Mutating a minibinder against ribosomal RNA methyltransferase H

The target was ribosomal RNA large subunit methyltransferase H from Saprospiraceae, or possibly one domain of it.

Target sequence: MKVHLWAMGASSDEWISEGEKLYVRRIERYMPFEYKCIQPGKSSSDKLKVLSAEASWLQQQFETTPSKIILLDEKGPQLTSEQFSKRLEKWRQGSHKRLVFLIGSAYGYEERVYKMADETLGLSLMTLPHQICRLVFLEQMYRACTILRGESYHHE

The binding site was largely helical. It combined a hydrophobic surface, including target W15, L22, I132, L135 and V136, with charged residues such as R25, R26, E139 and R143, and was bordered by loops carrying T80, L123 and P129. The binder was a helical protein of 67 residues.

Starting sequence: GDGDSEEEEEEIEEMLRYFSVTTVALIRAYQNGNFPDFLEALLRADERGEDADEADEAFASFLYVSN

A model of the two together, with the target as the first chain:
């Protein structure tokens, strides 16, 4: 099962993007992983049009490929790194072809996206500046990978 | 200030309940305007092959730095 982080919106600025690339490379040492930023359709200052285009794009992706969909949302359960690592292991043992984490833009999500999601997940500080949320999640994903490998080799 | 330092430490300790030291250091560096310095340190540690535990040790000093 391939794991994806799909971030709605433009790529991060140069400094943040460098950190994101570093953690993507680290995660790839442990599992098949993809991170990409999604901007479907034309740029618009109309928030509703942007959100609708995002939801439509996601709907098409999930209609074509069976996916386990985890929505990052401030109202979702907040997990410690150890709890997240155990949950990640369980999700990856499922029967879907891919595991997709969605992270929204500063505009949030259209209601259709909440209806598509199988589960929600909160980071403890969902009031984080939008600019670093993706990077924080990538570090948390890498941390979970290291915990699972450490648990596999640790003996008292 | 002294009072601000105590409140800041409590916030950092609360974040550490849910995030690694490296993640909290990342957040703190962004909040304090030190993100370029943090990123440079992170890239250098990666070139040295430091793992997650070594990163946590290296970045502990970023937790309490204020401008």
């Amino acid at each position: 099962m391939k794991v994806h982080l799909w971030a709605m919106g433009a790529s991060s600025d140069e400094w943040i993007s460098e950190g994101e690339k570093l953690y993507v490379r680290r995660i790839e040492r442990y599992m098949p992983f993809e991170y990409k930023c999604i901007q479907p359709g034309k740029s618009s200052s109309d928030k509703l049009k942007v959100l609708s285009a995002e939801a439509s794009w996601l709907q098409q992706q999930f209609e074509t490929t069976p996916s386990k969909i985890i929505l990052l949302d401030e109202k979702g359960p907040q997990l410690t790194s150890e709890q997240f690592s155990k949950r990640l292991e369980k999700w990856r043992q499922g029967s879907h072809k891919r595991l997709v984490f969605l992270i929204g833009s500063a505009y949030g999500y259209e209601e259709r996206v909440y209806k598509m999601a199988d589960e929600t997940l909160g980071l403890s500080l969902m009031t984080l500046p939008h600019q670093i949320c993706r990077l924080v999640f990538l570090e948390q994903m890498y941390r979970a990978c290291t915990i699972l490998r450490g648990e596999s080799y640790h003996h008292e | 200030g002294d009072g601000d330092s105590e409140e800041e430490e409590e916030e950092i300790e609360e974040m550490l309940r849910y995030f690694s030291v490296t993640t909290v250091a990342l957040i703190r560096a962004y909040q304090n305007g030190n993100f370029p310095d943090f990123l440079e340190a992170l890239l250098r540690a990666d070139e040295r092959g430091e793992d997650a535990d070594e990163a946590d040790e290296a970045f502990a000093s970023f937790l309490y730095v204020s401008n």

All structures and outcomes were computed, not measured, with each mutation's effect inferred from how the predicted interface scored. Every round was compared with the reference, the best design up to that point. Below, target residues are labelled as such, and all others belong to the binder.

1. The first mutation, L39I, changed a helix 3 leucine that rested against target W15. The variant was a better predicted binder and became the reference. Isoleucine only grazed target W15, E18, G19 and L135, but nearby L43 gained contact with target L22, while T23 lost a hydrogen bond to target Q140. The branched side chain may have let helix 3 settle more favorably.

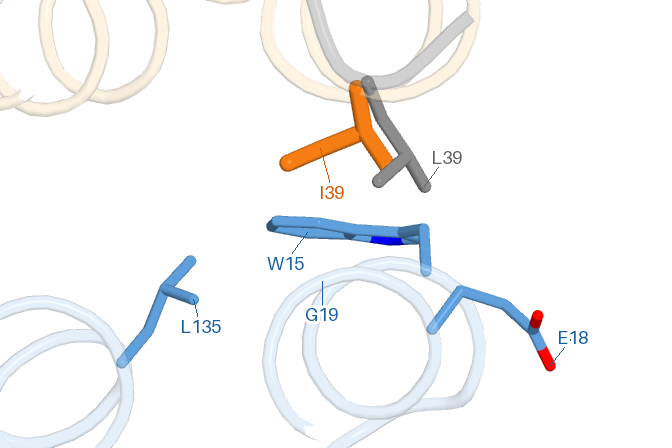
L39I beside target W15, E18, G19 and L135, with the old side chain gray, the new one orange and target residues blue. These views use one predicted model apiece and draw its polar contacts as dashes; the text follows the consensus of the predictions, so the two can differ.

2. Y30I replaced a helix 2 tyrosine lying against target P129, Q131 and I132. Predicted binding was far weaker, and the mutation was dropped. The binder could not be placed reliably. Isoleucine is hydrophobic too, so the loss probably reflected the reach or flat shape of the ring.

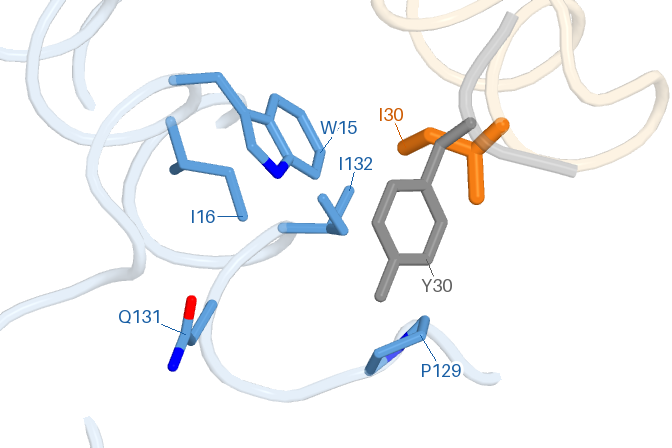
Y30I with target W15, I16, P129, Q131 and I132.

3. F35L was paired with D56S. In helix 3, F35 touched target W15, I16 and L135; in helix 4, D56 formed a salt bridge with target R143. This much poorer predicted binder was discarded. No dependable complex emerged, and either the smaller hydrophobic side chain or the missing charge could have been responsible.

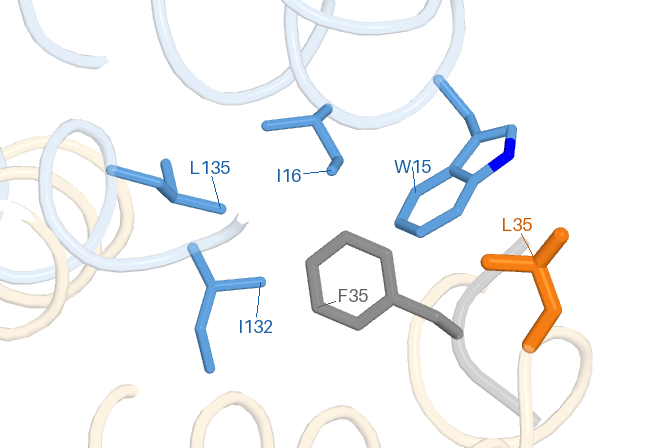
F35L laid onto the earlier design's pose, with target W15, I16, I132 and L135.

4. F35L was next combined with A55E, at a helix 4 alanine that had no lasting target contact. The pair was predicted to bind far more tightly, and both mutations entered the reference. L35 retained contact with target I16, and E55 reached target R26 to form a salt bridge. That new charge pair was a plausible source of the gain, though it was not tested alone. Leucine was evidently acceptable at 35, casting suspicion on D56S in round 3.

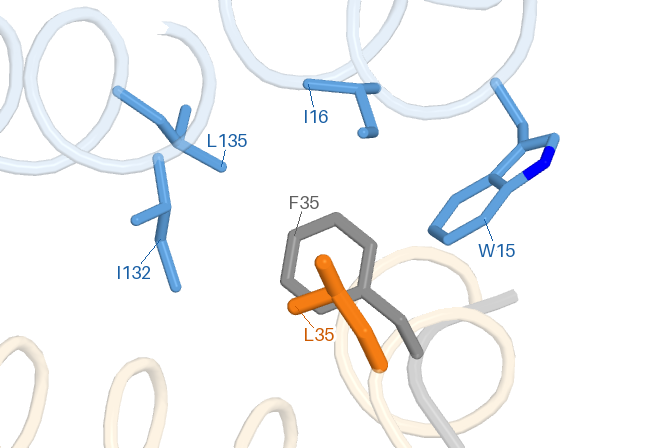
F35L among target W15, I16, I132 and L135.

5. A52V and E54L both altered helix 4, where A52 sat against target Y142 and E54 made no consistent contact. The result, a far poorer predicted binder, was rejected. Its position on the target was uncertain. Valine may have crowded a spot suited to alanine, although a surface leucine in place of glutamate could also have hurt.

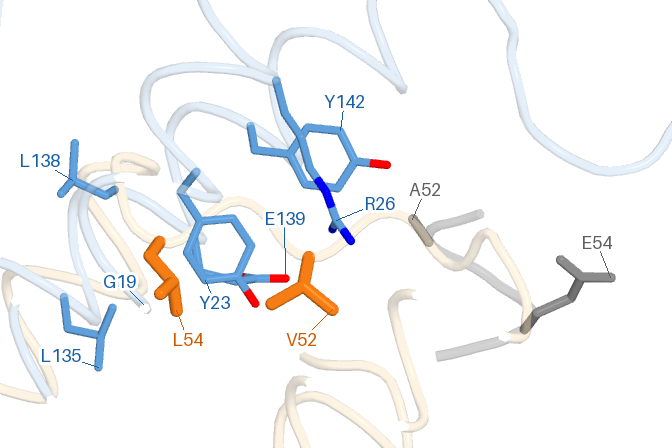
A52V and E54L laid onto the earlier design's pose, with target residues including Y23, R26, E139 and Y142.

6. E14Y and T22Y introduced two tyrosines. E14 in helix 1 had brushed target L125, and T22 in helix 2 lay lightly against target Y23, E139 and R143. The variant was predicted to bind much more weakly and was not kept. Y14 found no partner, while Y22 pressed against target Y23 and E139. D53 gained a hydrogen bond to target H155, but the contact of A52 with target Y142 and the salt bridge from D46 to target R25 disappeared. The bulky ring at 22 may have wedged the surfaces apart.

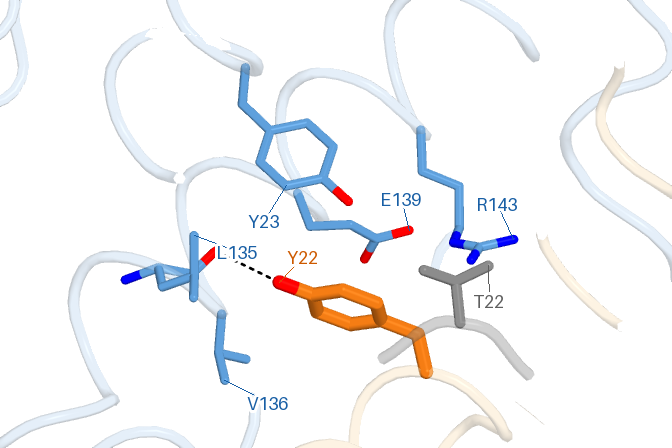
T22Y with target Y23, L135, V136, E139 and R143.

7. F19H was made together with D56N. F19, in the loop after helix 1, nestled among target L123, S124, V136 and Q140, and D56 paired with target R143. Predicted binding weakened, so the reference stood. Histidine barely reached target L79, L123 and Q140, and neutral asparagine lost the salt bridge. Both losses were chemically reasonable causes, and their shares could not be separated.

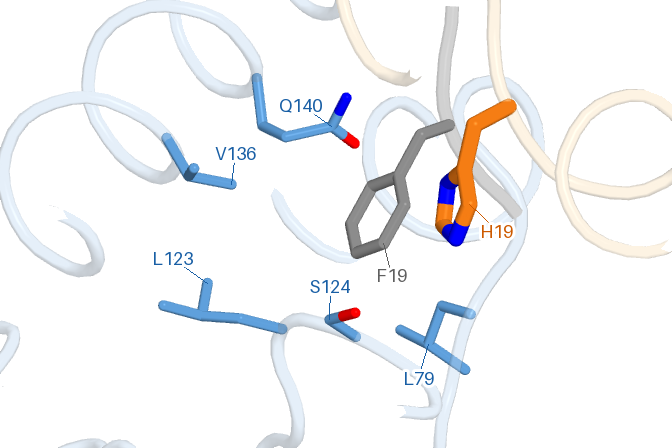
F19H with target L79, L123, S124, V136 and Q140.

8. Y30A and L43F changed residues that contacted target P129 and I132, and target L22, respectively. A far poorer predicted binder resulted, and neither mutation was retained. The model found no convincing arrangement of the complex. Removing the ring at 30 could have been enough, as round 2 suggested, leaving the effect of F43 unknown.

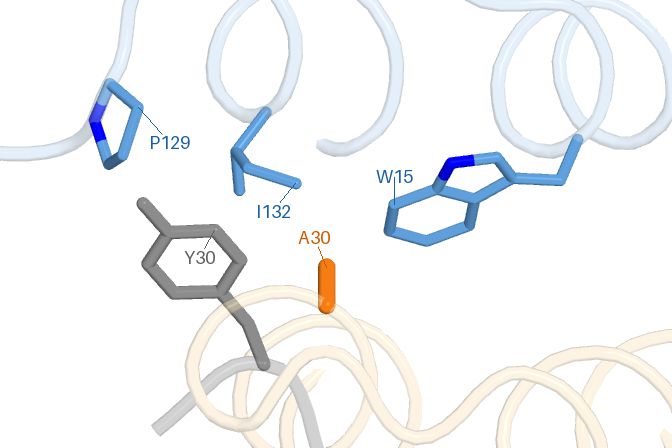
Y30A with target W15, P129 and I132.

9. T23H was accompanied by L42G. T23 in helix 2 touched target V136 and hydrogen-bonded to target E139, while L42 in helix 3 leaned on target L22 and Y23. The design was predicted to bind far more weakly and was set aside. H23 met target V136 and Q140 but lacked the hydrogen bond, and G42 offered only a backbone hydrogen bond to target R26. Glycine removes hydrophobic surface and tends to destabilize helices, while histidine may have been too large for its place.

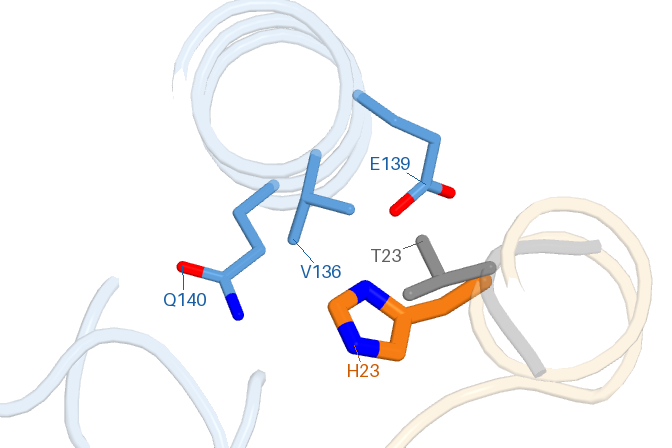
T23H with target V136, E139 and Q140.

10. E11N changed a helix 1 residue with no regular target contact, and I39A shortened a side chain now touching target W15 and G19. The variant was a much poorer predicted binder and went no further. Neither new residue engaged the target, and the binder shifted, separating L26 from target I132. A cavity at 39 seemed the likelier cause.

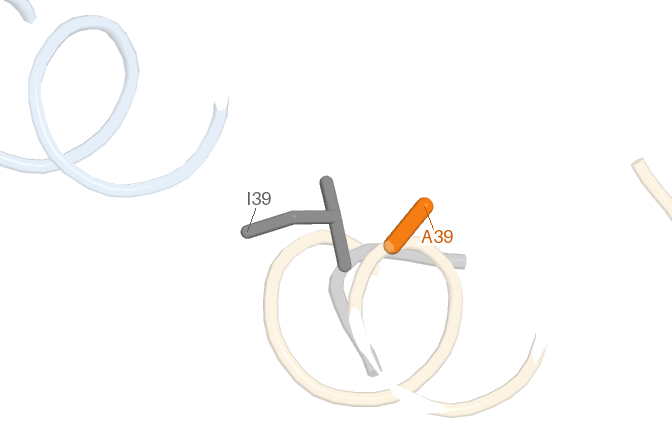
I39A, with the old binder laid onto the new pose and no target residue close enough to be drawn.

11. L16R placed a charge at a helix 1 position that had no persistent contact with the target. Predicted binding was weaker, and leucine stayed. Arginine made no contact either, though D53 lost a hydrogen bond to the backbone of target Y153. The contacts offered little explanation; the leucine may have supported the binder's own fold.

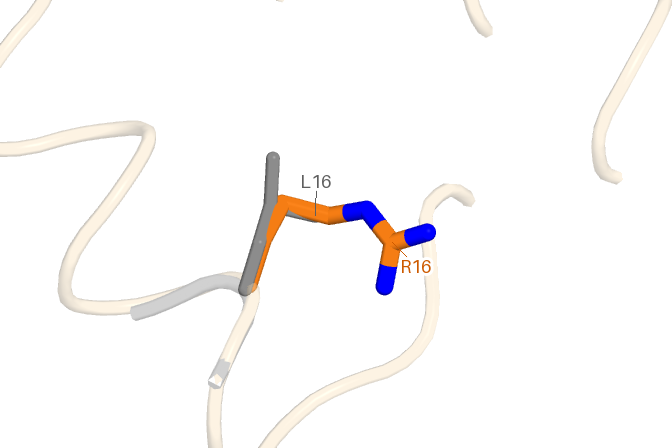
L16R, with no target residue close enough to be drawn.

12. T23A and L26M changed successive turns of helix 2. T23 contacted target V136 and E139, and L26 lay against target I132 and L135. This was a better predicted binder, and it became the reference. Alanine gave up the hydrogen bond to target E139, but methionine spread across target Y23, L135, V136 and E139. S20 gained a hydrogen bond to target Q140, and I27 reached target V136. A small residue beside a long, flexible one may have allowed a closer fit, although neither could be credited alone.

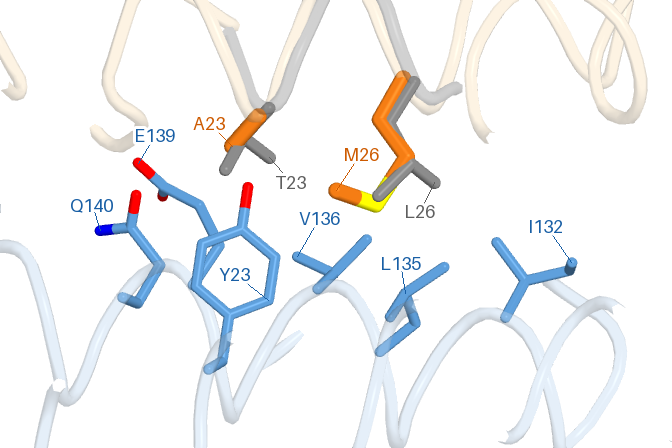
L26M and T23A with target Y23, I132, L135, V136, E139 and Q140.

13. R17E reversed a helix 1 charge that skimmed target T80, and L35F restored phenylalanine where leucine now met target W15 and I132. The variant was predicted to bind about as tightly as the reference, which was retained. E17 still skimmed target T80, and F35 touched target W15, I16 and L135. S20 lost its hydrogen bond to target Q140, so gains and losses may have balanced.

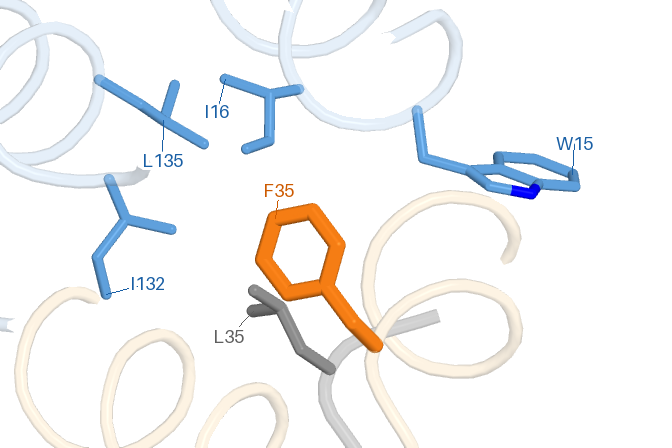
L35F with target W15, I16, I132 and L135.

14. L35F was then made alone, replacing the same leucine against target W15 and I132. Predicted binding was essentially unchanged, and L35 remained. The ring added contacts with target I16 and L135, but S20, T22 and L43 each lost one. Either hydrophobic residue apparently served at 35, which pointed to A55E as the likelier contributor in round 4.

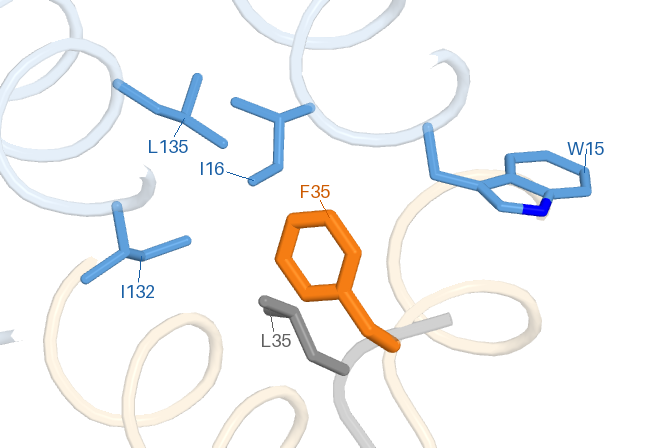
L35F alone, beside target W15, I16, I132 and L135.

15. R17Q was combined with E50L. R17 had only slight contact with target T80, as did E50, in the loop before helix 4, with target R26. The pair was predicted to bind far more weakly and was abandoned. No trustworthy binding position was found, a severe result that these marginal contacts did not explain.

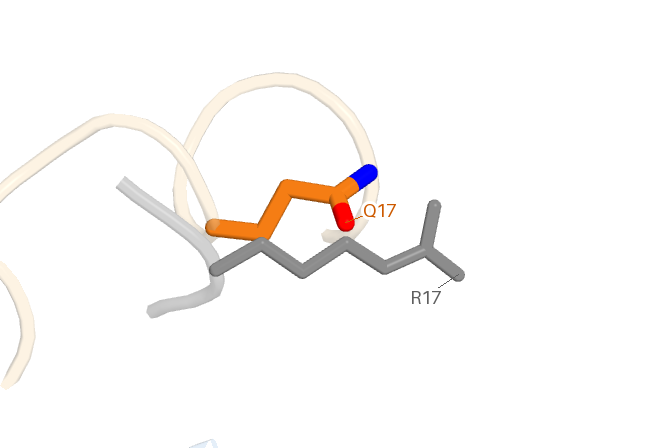
R17Q laid onto the earlier design's pose, with no target residue close enough to be drawn.

16. L35R and E50W replaced the leucine against target W15 and I132 and the glutamate near target R26. The variant was a poorer predicted binder, leaving the reference in place. R35 kept contact with target W15 but not I132, and W50 had no stable partner. A charged group probably suited the hydrophobic patch less well than leucine or phenylalanine, though tryptophan may have contributed.

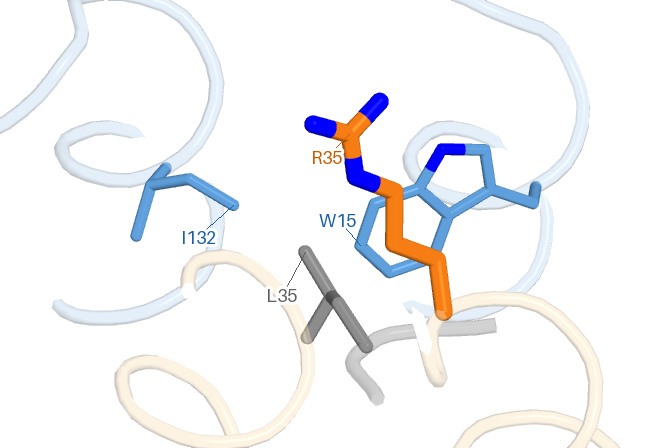
L35R with target W15 and I132.

17. Y18H and F19D altered adjacent aromatics. Y18 in helix 1 covered target Q78, L79 and T80, and F19 contacted target L123, L125, V136 and Q140. Predicted binding was weaker, and both mutations were dropped. H18 made only glancing contacts, while D19 hydrogen-bonded to target S124 and Q140. As in round 7, a polar residue at 19 seemed an inadequate substitute for hydrophobic packing.

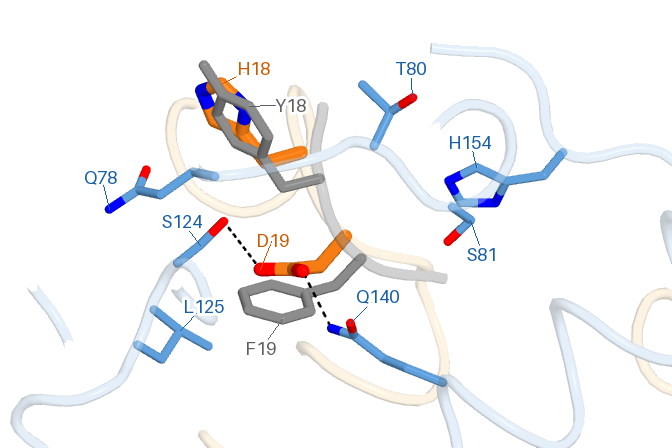
F19D and Y18H with target residues including Q78, T80, S81, S124, L125 and Q140.

18. R17E, at the arginine bordering target T80, was paired with E40K, at a helix 3 glutamate without sustained target contact. This was neither a better nor a poorer predicted binder, and it was not adopted. E17 remained at the margin and K40 found no partner, suggesting that charge mattered little at these positions.

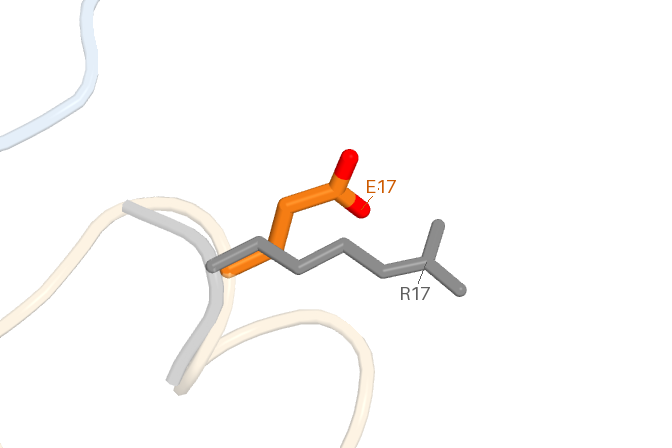
R17E, with no target residue close enough to be drawn.

19. Y18V removed the ring lying over target Q78, L79 and T80, and E50L again replaced the glutamate near target R26. Predicted binding stayed about the same, so the reference was kept. V18 formed a backbone-to-backbone hydrogen bond with target S81, and L50 did not engage the target. The ring at 18 thus appeared dispensable, and E50L was tolerated here, so it could not simply be blamed for round 15.

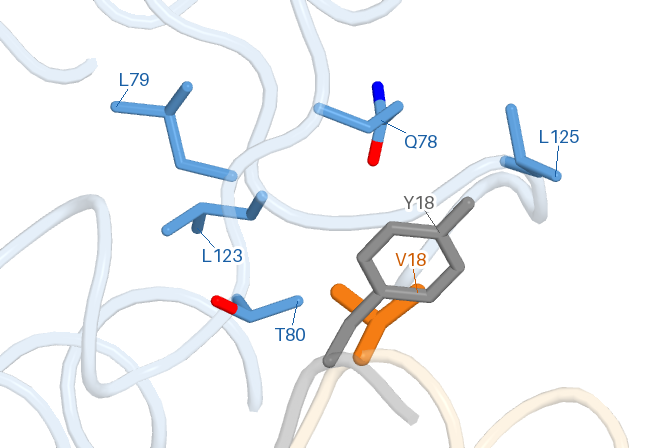
Y18V with target Q78, L79, T80, L123 and L125.

The best design was the reference from round 12, carrying T23A, L26M, F35L, L39I and A55E. It had a confidently modelled interface and was a far better predicted binder than the starting design.

Final sequence: GDGDSEEEEEEIEEMLRYFSVTAVAMIRAYQNGNLPDFIEALLRADERGEDADEEDEAFASFLYVSN

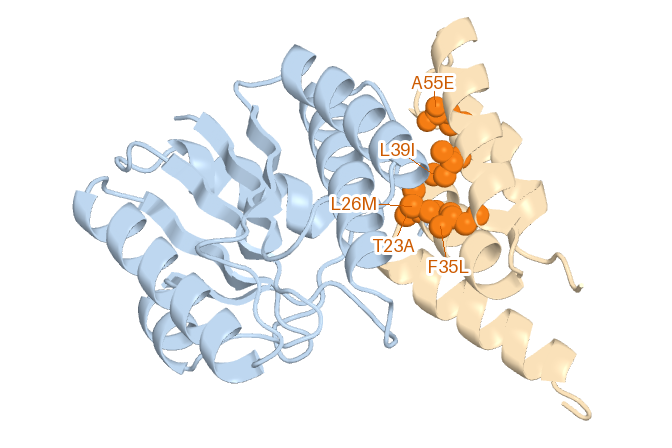
The final complex, with the target pale blue, the binder pale orange and side chains that differ from the start shown as orange spheres.

Against this target, the predictions favored a hydrophobic center with acidic residues along one edge. The center drew on F19 near target L123 and V136, methionine at 26 with alanine at 23 over target L135 and V136, and Y30 against target P129 and I132. Helix 3 supplied leucine or phenylalanine at 35 and isoleucine at 39 beside target W15, and leucines at 42 and 43 against target L22. At the edge, D46, E55 and D56 paired with target R25, R26 and R143, while S20 hydrogen-bonded to target E139 and Q140. Positions 17, 18 and 40 accepted some substitutions.

The predictions argued against removing the ring at 30 or placing arginine at 16. With less certainty, because the mutations came in pairs, they also disfavored polar residues at 19 or 35, added bulk at 22, 23 or 52, truncation at 39 or 42, and loss of the negative charge at 56.